Scientist: How does an antibody grip a surface where glutamines, glutamates and arginines sit among a few hydrophobic side chains? Burying polar groups costs them their water, and that is the problem posed by this largely helix-and-loop site on a serine/threonine protein phosphatase from the PVC group.

The target is: MQEAKNTARSLVRLGYDGRVYKTFRGHLARERFEHEVRVLKYLEKQGCSFVPRVLEADPESLHLVTSNCGKRVDHLSEDKLRQIYAELEQYGVRHEDPYIRNVTYDARQGRFCLIDFEFATILDQPDLGPPPPEPDPADMGPRGW

The starting Fv is: VH: QVQLQESGPGLVKPSETLSLTCTVSGFSLSRYAMHWVRQAPGKGLEWLGVITGRRETFYNTPFTSRLTISVDTSKNQFSLKLSSVTAADTAVYYCARLSVPLGSHWGQGTLVTVSS VL: EIVLTQSPDFQSVTPKEKVTITCRASQSVYSALHWYQQKPDQSPKLLIKHASTLESGIPSRFSGSGSGTDFTLTINSLEAEDAATYYCQQSGTILYTFGQGTKLEIK

In silico complex, binder last:
């Protein structure tokens, strides 16, 4: 397994089987896990193909296995960034963290994808999920909105 | 139930601004993207643009200089303004919610004729 | 701009026959291709969403298939009420487009 992200809030690893393994930890870990699973399953039901698909979810260990949406992109025009996040909203979900760090490129589909839905809003159920954290100015990149 | 209704003048003079309002009920405009589509007599459907719940606008390329879509959430209304109209802008104008999870909802359409 | 090209533009058909309408996109729209029916003086009505998902309340004689750039709407055993104009529409980008339409008439 290769480590893709190791922070106080999550560990993300890439399996040699082409799957993404995410363990939620730290502040509101159970709420963030449950909400990301809820949002991804909702998007799958709505036919959204440019987000991770839930393959396994273990609520005891807060362990989530998803499909791989490709590598994070280093550069994307502000206009394209706005477009991808607006396209997500057509599926009834607002991402709420609309930065380039959540954009990947999936070569198999030949398109950009979105990841990290732990703070997303399901538009018909806007009160579900944890509040997003305060933005860290040092982590701010180009916004998609 | 979700309902959309277009309103506005049916006759507009060339070079003037076409202005339409869509009044919605059964959902909140602050949450969902809203679209304008038109159909010239005897012709196909032409997508004009969208306004998202965050009030971002995206317009079909030929219309970017003439089209304005805006929303008034307090009145549950969104509007279309198309400036500098010609006879080619004569069409039935539809407002629509094309949100995938909620299916497709269209107004009944309103004919706007551009004529001297 | 993603151009959608339908075929045929027009077809006169006998009831009970199978009808096939195609839609070709100028670039991939993945599975974000939808089919509408429009009768005279009516608003468009969604039939098929995401290439192959039948909308609630639509008769099972309608079906859709395809992905990427090539899509098909099929009407198995045409009914007289199916006389209408049919449009494909893509949502693979935020800038939506419609096909030019296919008019079906009953012989």
């Amino acid at each position: 397994m290769q480590e893709a992200k190791n922070t106080a809030r999550s560990l993300v690893r890439l399996g040699y089987d082409g799957r993404v393994y995410k363990t939620f930890r730290g502040h509101l870990a159970r709420e963030r896990f449950e909400h990301e699973v809820r949002v991804l399953k909702y998007l799958e039901k709505q036919g959204c193909s440019f987000v991770p698909r839930v393959l396994e979810a273990d609520p005891e260990s807060l362990h989530l296995v998803t499909s791989n949406c490709g590598k994070r992109v280093d550069h994307l025009s502000e206009d394209k960034l706005r477009q991808i996040y607006a396209e997500l909203e057509q599926y009834g979900v607002r991402h709420e963290d609309p930065y380039i760090r959540n954009v990947t490129y999936d070569a198999r589909q030949g398109r950009f994808c979105l990841i990290d839905f732990e703070f997303a809003t399901i538009l018909d159920q806007p009160d579900l999920g944890p509040p997003p954290p305060e933005p860290d100015p040092a982590d701010m990149g180009p916004r998609g909105w | 139930q979700v309902q959309l209704q277009e309103s506005g003048p049916g006759l507009v003079k060339p070079s003037e601004t076409l202005s339409l309002t869509c009044t919605v009920s059964g959902f909140s405009l602050s949450r969902y993207a809203m679209h304008w589509v038109r159909q010239a007599p005897g012709k196909g459907l032409e997508w004009l643009g969208v306004i998202t719940g965050r009030r971002e606008t995206f317009y079909n390329t030929p219309f970017t200089s003439r089209l304005t879509i805006s929303v008034d959430t307090s009145k549950n209304q969104f509007s279309l303004k198309l400036s500098s109209v010609t006879a080619a802008d004569t069409a039935v104008y539809y407002c629509a919610r094309l949100s995938v999870p909620l299916g497709s909802h269209w107004g009944q359409g309103t004919l706007v004729t551009v004529s001297s | 701009e993603i151009v959608l090209t339908q075929s045929p533009d027009f077809q006169s058909v006998t009831p009970k026959e199978k009808v096939t309408i195609t839609c070709r996109a100028s670039q991939s729209v993945y599975s974000a291709l939808h089919w509408y029916q429009q009768k005279p003086d009516q608003s468009p009505k969604l039939l098929i969403k995401h290439a192959s998902t039948l909308e609630s309340g639509i008769p099972s004689r309608f079906s859709g298939s395809g992905s990427g750039t090539d899509f098909t709407l099929t009407i198995n055993s045409l009914e007289a009420e199916d006389a209408a104009t049919y449009y494909c529409q893509q949502s693979g980008t935020i800038l939506y487009t419609f096909g030019q339409g296919t008019k079906l008439e009953i012989k």

I use H: and L: for the antibody's heavy and light chains, and no prefix for target residues. Numbering runs sequentially along each chain, not by an antibody scheme.

Colleague: The structures and binding changes here are all computed, not measured. Each mutant is compared with the template, the best design up to that point.

Scientist: What is the net effect on binding of H:M34G?

Colleague: A large predicted gain, so this mutant becomes the template. Neither methionine nor glycine at this CDR-H1 position keeps in contact with the target. Elsewhere, H:R54 loses a salt bridge to E96 and L:Y96 a hydrogen bond to Q90, so the contacts don't explain the gain. Removing the side chain may let the neighbouring loops settle differently.

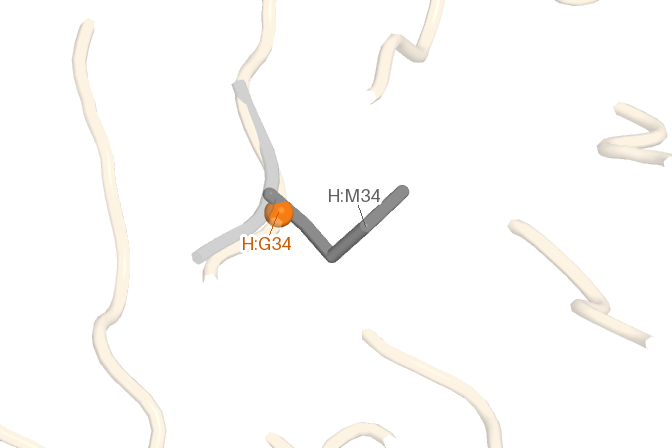
H:M34G, with the old side chain gray and the new one orange; target residues, blue in close-ups, are too distant to appear here. Throughout, dashed lines are the polar contacts of just the one model drawn; only those that persist from model to model count as bonds in the text.

Scientist: Is the mutant with H:Y32H and H:G53T a stronger or weaker binder than the template?

Colleague: Stronger, by prediction, and both are carried forward. In CDR-H2, glycine only grazes E89 and R94. Threonine hydrogen-bonds to both, rests against E89 and adds a backbone hydrogen bond to it. In CDR-H1, histidine gives up tyrosine's contact with L123 but still bonds to D124. A small hydroxyl that can both donate and accept suits an acid beside an arginine, though the two substitutions share the credit.

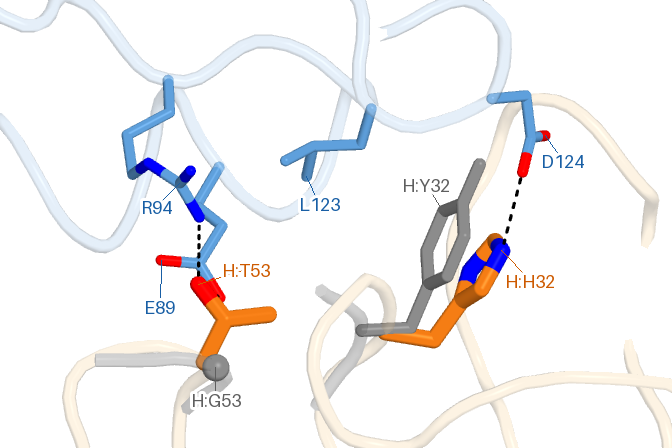
H:G53T and H:Y32H, with target residues E89, R94, L123 and D124.

Scientist: What affinity change is expected for H:S99T with H:V100S?

Colleague: A predicted decrease, so the template stands. In CDR-H3, H:T99 sits more closely against Q90 than serine does. H:S100 retains valine's backbone-to-backbone hydrogen bond with Q90 but loses its packing against Y91. A small polar side chain is probably a poor substitute beside that aromatic ring.

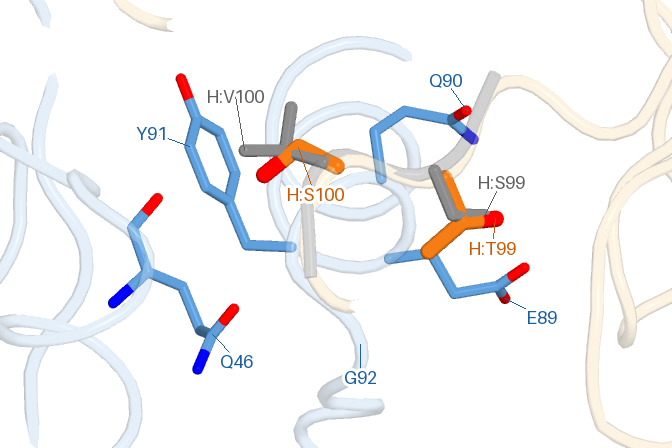
H:V100S and H:S99T, with target residues Q46, E89, Q90, Y91 and G92.

Scientist: Is H:A33L with H:L102H better, worse or the same for binding?

Colleague: Better in the model, and this is the new template. H:L33 lies against E89, which alanine hardly reaches, and H:H102 turns leucine's glancing contact with D124 into a hydrogen bond. H:T57 gains a backbone bond to R82, while H:V100 now meets Q46 and H:P101 meets G92. That closer fit seems to outweigh the loss of H:H32's bond to D124 and of L:H50's bond to Q46 and packing with Y91. I can't separate the two substitutions' contributions.

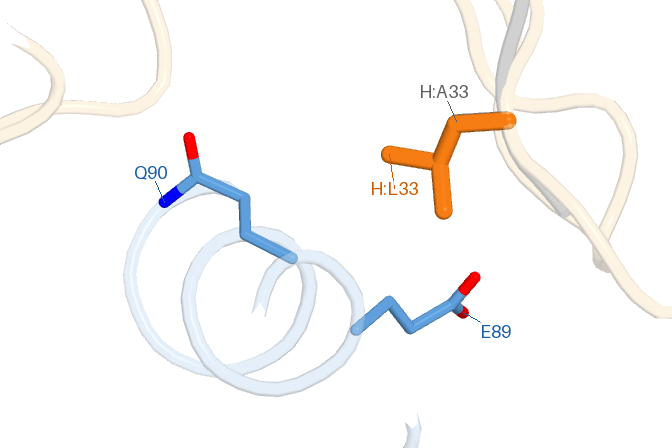
H:A33L, with target residues E89 and Q90.

Scientist: Should I expect H:R54F with L:S91R to boost binding?

Colleague: No, expect a steep decline. Phenylalanine lies against R94 and W145 just as H:R54 does, and L:R91 makes a backbone hydrogen bond to Q90, which serine only brushes. However, L:I94 loses its packing with Q83 and Q90, and L:H50 its hydrogen bond to Y91. A bulky arginine may disturb CDR-L3, though either substitution could be responsible. Neither is kept.

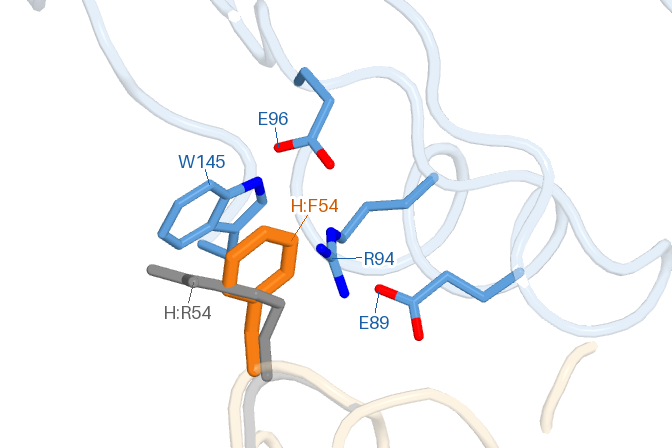
H:R54F, with target residues E89, R94, E96 and W145.

Scientist: What is the net effect of H:T53S together with H:P101A?

Colleague: A net loss in predicted binding. Serine preserves threonine's hydrogen bonds to E89 and R94 but, lacking the methyl group, loses the packing against E89. Alanine keeps proline's contacts with Q46 and Y91 and adds a backbone bond to Q90, yet loses G92, while H:V100 leaves Q46. New polar contacts, including a salt bridge from H:R54 to E96, apparently don't repay the looser fit.

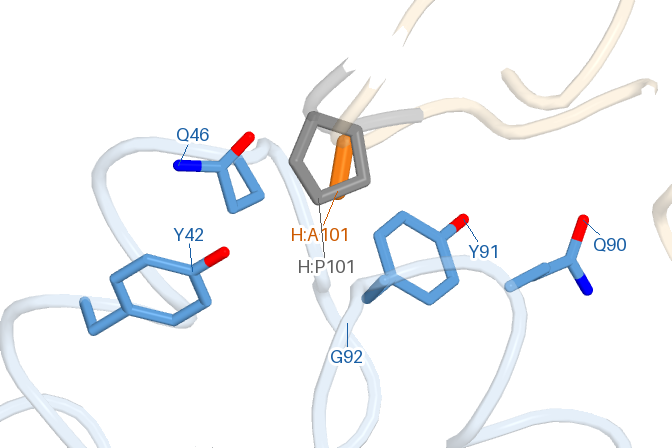
H:P101A, with target residues Y42, Q46, Q90, Y91 and G92.

Scientist: Does L:I94M make a stronger or weaker binder?

Colleague: Neither; it is predicted to be about on par, and the template keeps isoleucine. In CDR-L3, that residue nestles against Q83, A86 and Q90, with a backbone hydrogen bond to E87. Methionine keeps Q83 and A86 and exchanges the other contacts for packing against E87. This helical face seems to accept more than one hydrophobic shape.

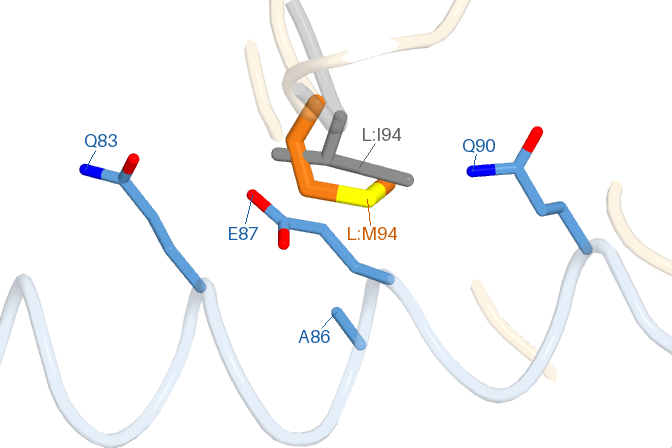
L:I94M, with target residues Q83, A86, E87 and Q90.

Scientist: And the expected affinity change for H:P101M?

Colleague: A computed decrease. Methionine touches Q46, Y91 and G92 just as proline does, but neighbouring H:V100 loses its packing with Q46 and Q90 and its backbone bond to Q90. I infer that the compact, rigid proline helps position CDR-H3, so its own contacts tell only part of the story.

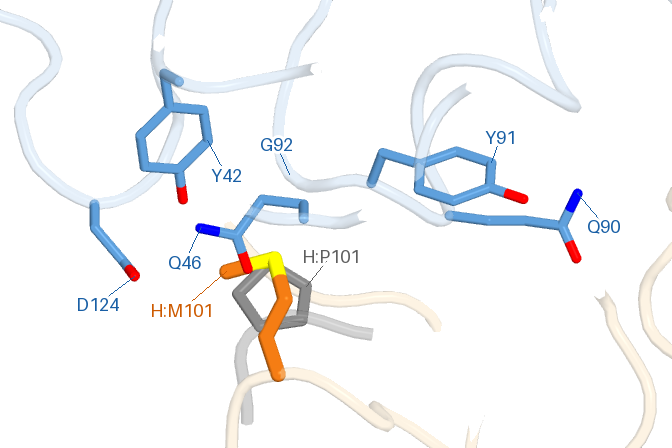
H:P101M, with target residues Y42, Q46, Q90, Y91, G92 and D124.

Scientist: Is H:R31Y with H:P101D better than the template, worse or the same?

Colleague: Far worse for predicted binding. Tyrosine preserves arginine's contacts with L123 and P126. Aspartate holds only Q46, losing Y91 and G92; H:V100 also loses Q46, and L:H50 bonds to Q46 in place of Y91. The likelier culprit is the carboxylate, which is costly to strip of water beside an aromatic ring, though this pair doesn't isolate it.

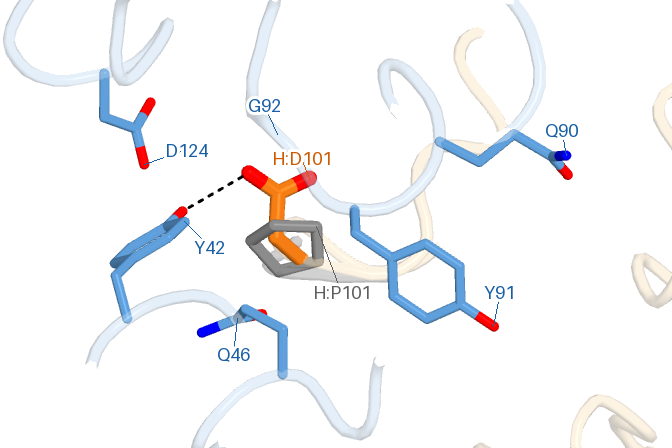
H:P101D, with target residues Y42, Q46, Q90, Y91, G92 and D124.

Scientist: Is a boost likely from H:V100Y with L:L95N?

Colleague: No, expect a decline. Valine fits against Q46, Q90 and Y91 and bonds to the Q90 backbone, whereas tyrosine finds no lasting contact, perhaps because its ring is too large. L:N95 loses leucine's faint touch on Q83. Contacts from H:R31 to P126, H:P101 to G92 and L:H50 to Y91 also disappear.

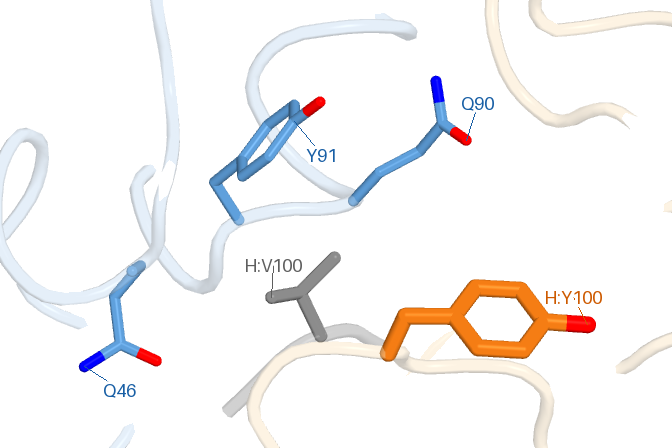
H:V100Y, with target residues Q46, Q90 and Y91.

Scientist: What does L:T93W do to binding overall?

Colleague: It gives a predicted net loss. Threonine merely skims E87 and Q90, while tryptophan reaches R111, and contacts appear elsewhere with E89, Q90 and Q109. But H:E56 parts from W145, and the hydrogen bonds from H:T57 to R82 and L:H50 to Y91 break. The big ring may shift the whole Fv, gaining contact in one place at the expense of another.

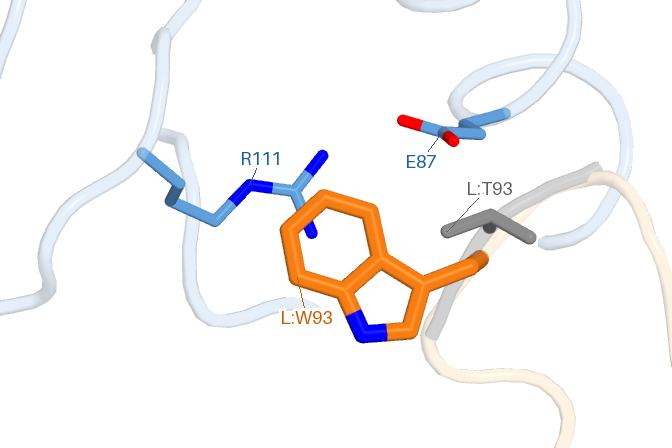
L:T93W, with target residues E87 and R111.

Scientist: Is the mutant with H:H32Y and H:T53G stronger or weaker?

Colleague: Much weaker, as modelled. This restores both starting residues. Tyrosine contacts L123 and hydrogen-bonds to D124, which histidine now scarcely reaches. Glycine, though, loses everything threonine does at E89 and R94, and nearby H:E56 loses W145 and H:T57 its bond to R82. Since H:Y32 gains contacts, I suspect threonine is the more valuable half of the pair.

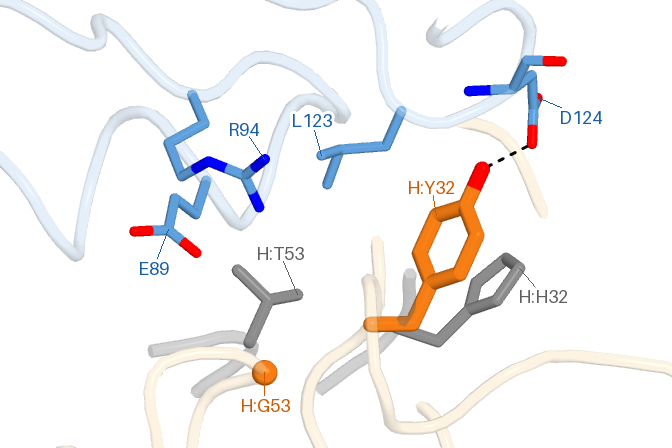
H:T53G and H:H32Y, with target residues E89, R94, L123 and D124.

Scientist: How should affinity change with H:L33G and L:Y30E?

Colleague: A large decrease is predicted. Glycine leaves only a trace of leucine's contact with E89. In CDR-L1, tyrosine lies against R111; glutamate might seem a natural partner for that arginine, but it hydrogen-bonds to S49 instead. L:Y96 also loses its packing with Q90, and L:H50 its bond to Y91. Both substitutions remove packing surface, so both may contribute.

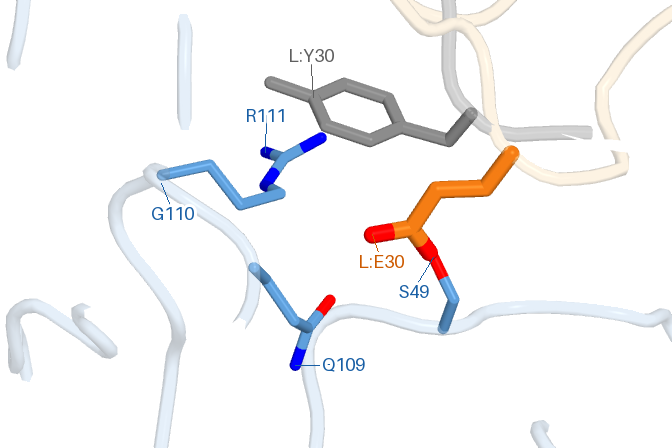
L:Y30E, with target residues S49, Q109, G110 and R111.

Scientist: Should I expect L:I94T to boost binding?

Colleague: No, expect a sharp decline. Threonine hydrogen-bonds to the Q83 backbone but gives up isoleucine's packing with Q83, A86 and Q90, and its backbone bond to E87. Given that methionine is tolerated, this spot appears to need nonpolar bulk. Even glutamine and glutamate offer methylene groups to lean on.

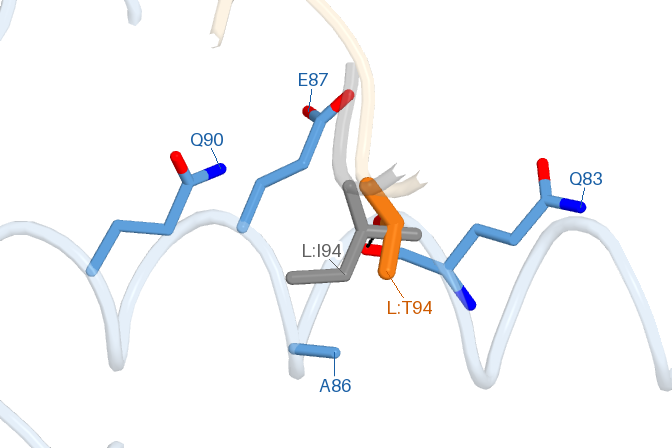
L:I94T, with target residues Q83, A86, E87 and Q90.

Scientist: Is L:Y30H better, worse or the same?

Colleague: About the same in predicted binding, so tyrosine stays. Histidine also lies against R111 and adds a hydrogen bond to the Q109 backbone, with no evident benefit. Either flat ring seems to serve beside that arginine.

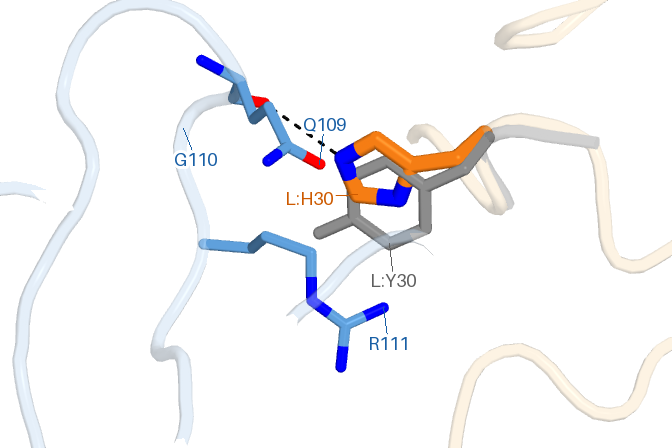
L:Y30H, with target residues Q109, G110 and R111.

Scientist: Which design ranks highest overall?

Colleague: The one carrying H:Y32H, H:A33L, H:M34G, H:G53T and H:L102H. It is predicted to bind far better than the start, and its interface is modelled with confidence.

Its sequence is: VH: QVQLQESGPGLVKPSETLSLTCTVSGFSLSRHLGHWVRQAPGKGLEWLGVITTRRETFYNTPFTSRLTISVDTSKNQFSLKLSSVTAADTAVYYCARLSVPHGSHWGQGTLVTVSS VL: EIVLTQSPDFQSVTPKEKVTITCRASQSVYSALHWYQQKPDQSPKLLIKHASTLESGIPSRFSGSGSGTDFTLTINSLEAEDAATYYCQQSGTILYTFGQGTKLEIK

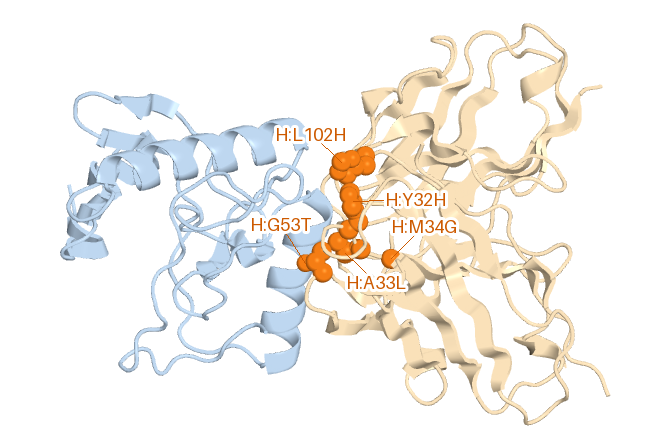
The whole final complex, with the target pale blue, the binder pale orange and side chains that differ from the start as orange spheres.

Scientist: So what does this target want from a binder?

Colleague: The predictions favor snug nonpolar contact, even on this polar surface. That means compact H:V100 and H:P101 around Q46, Q90 and Y91, and isoleucine or methionine at L:94 against Q83 and A86. They favor H:T53 bonding to E89 and R94, H:L33 against E89 and H:H102 bonding to D124, although those preferences come from paired substitutions. A ring at L:30 suits R111, and glycine is strongly preferred to methionine at H:34 for reasons the contacts don't reveal.

They disfavor threonine at L:94, tryptophan at L:93 and methionine at H:101. Paired substitutions also argue against serine or tyrosine at H:100, alanine or aspartate at H:101, and glycine at H:33 or H:53. Above all, they warn against giving up close packing for an extra hydrogen bond.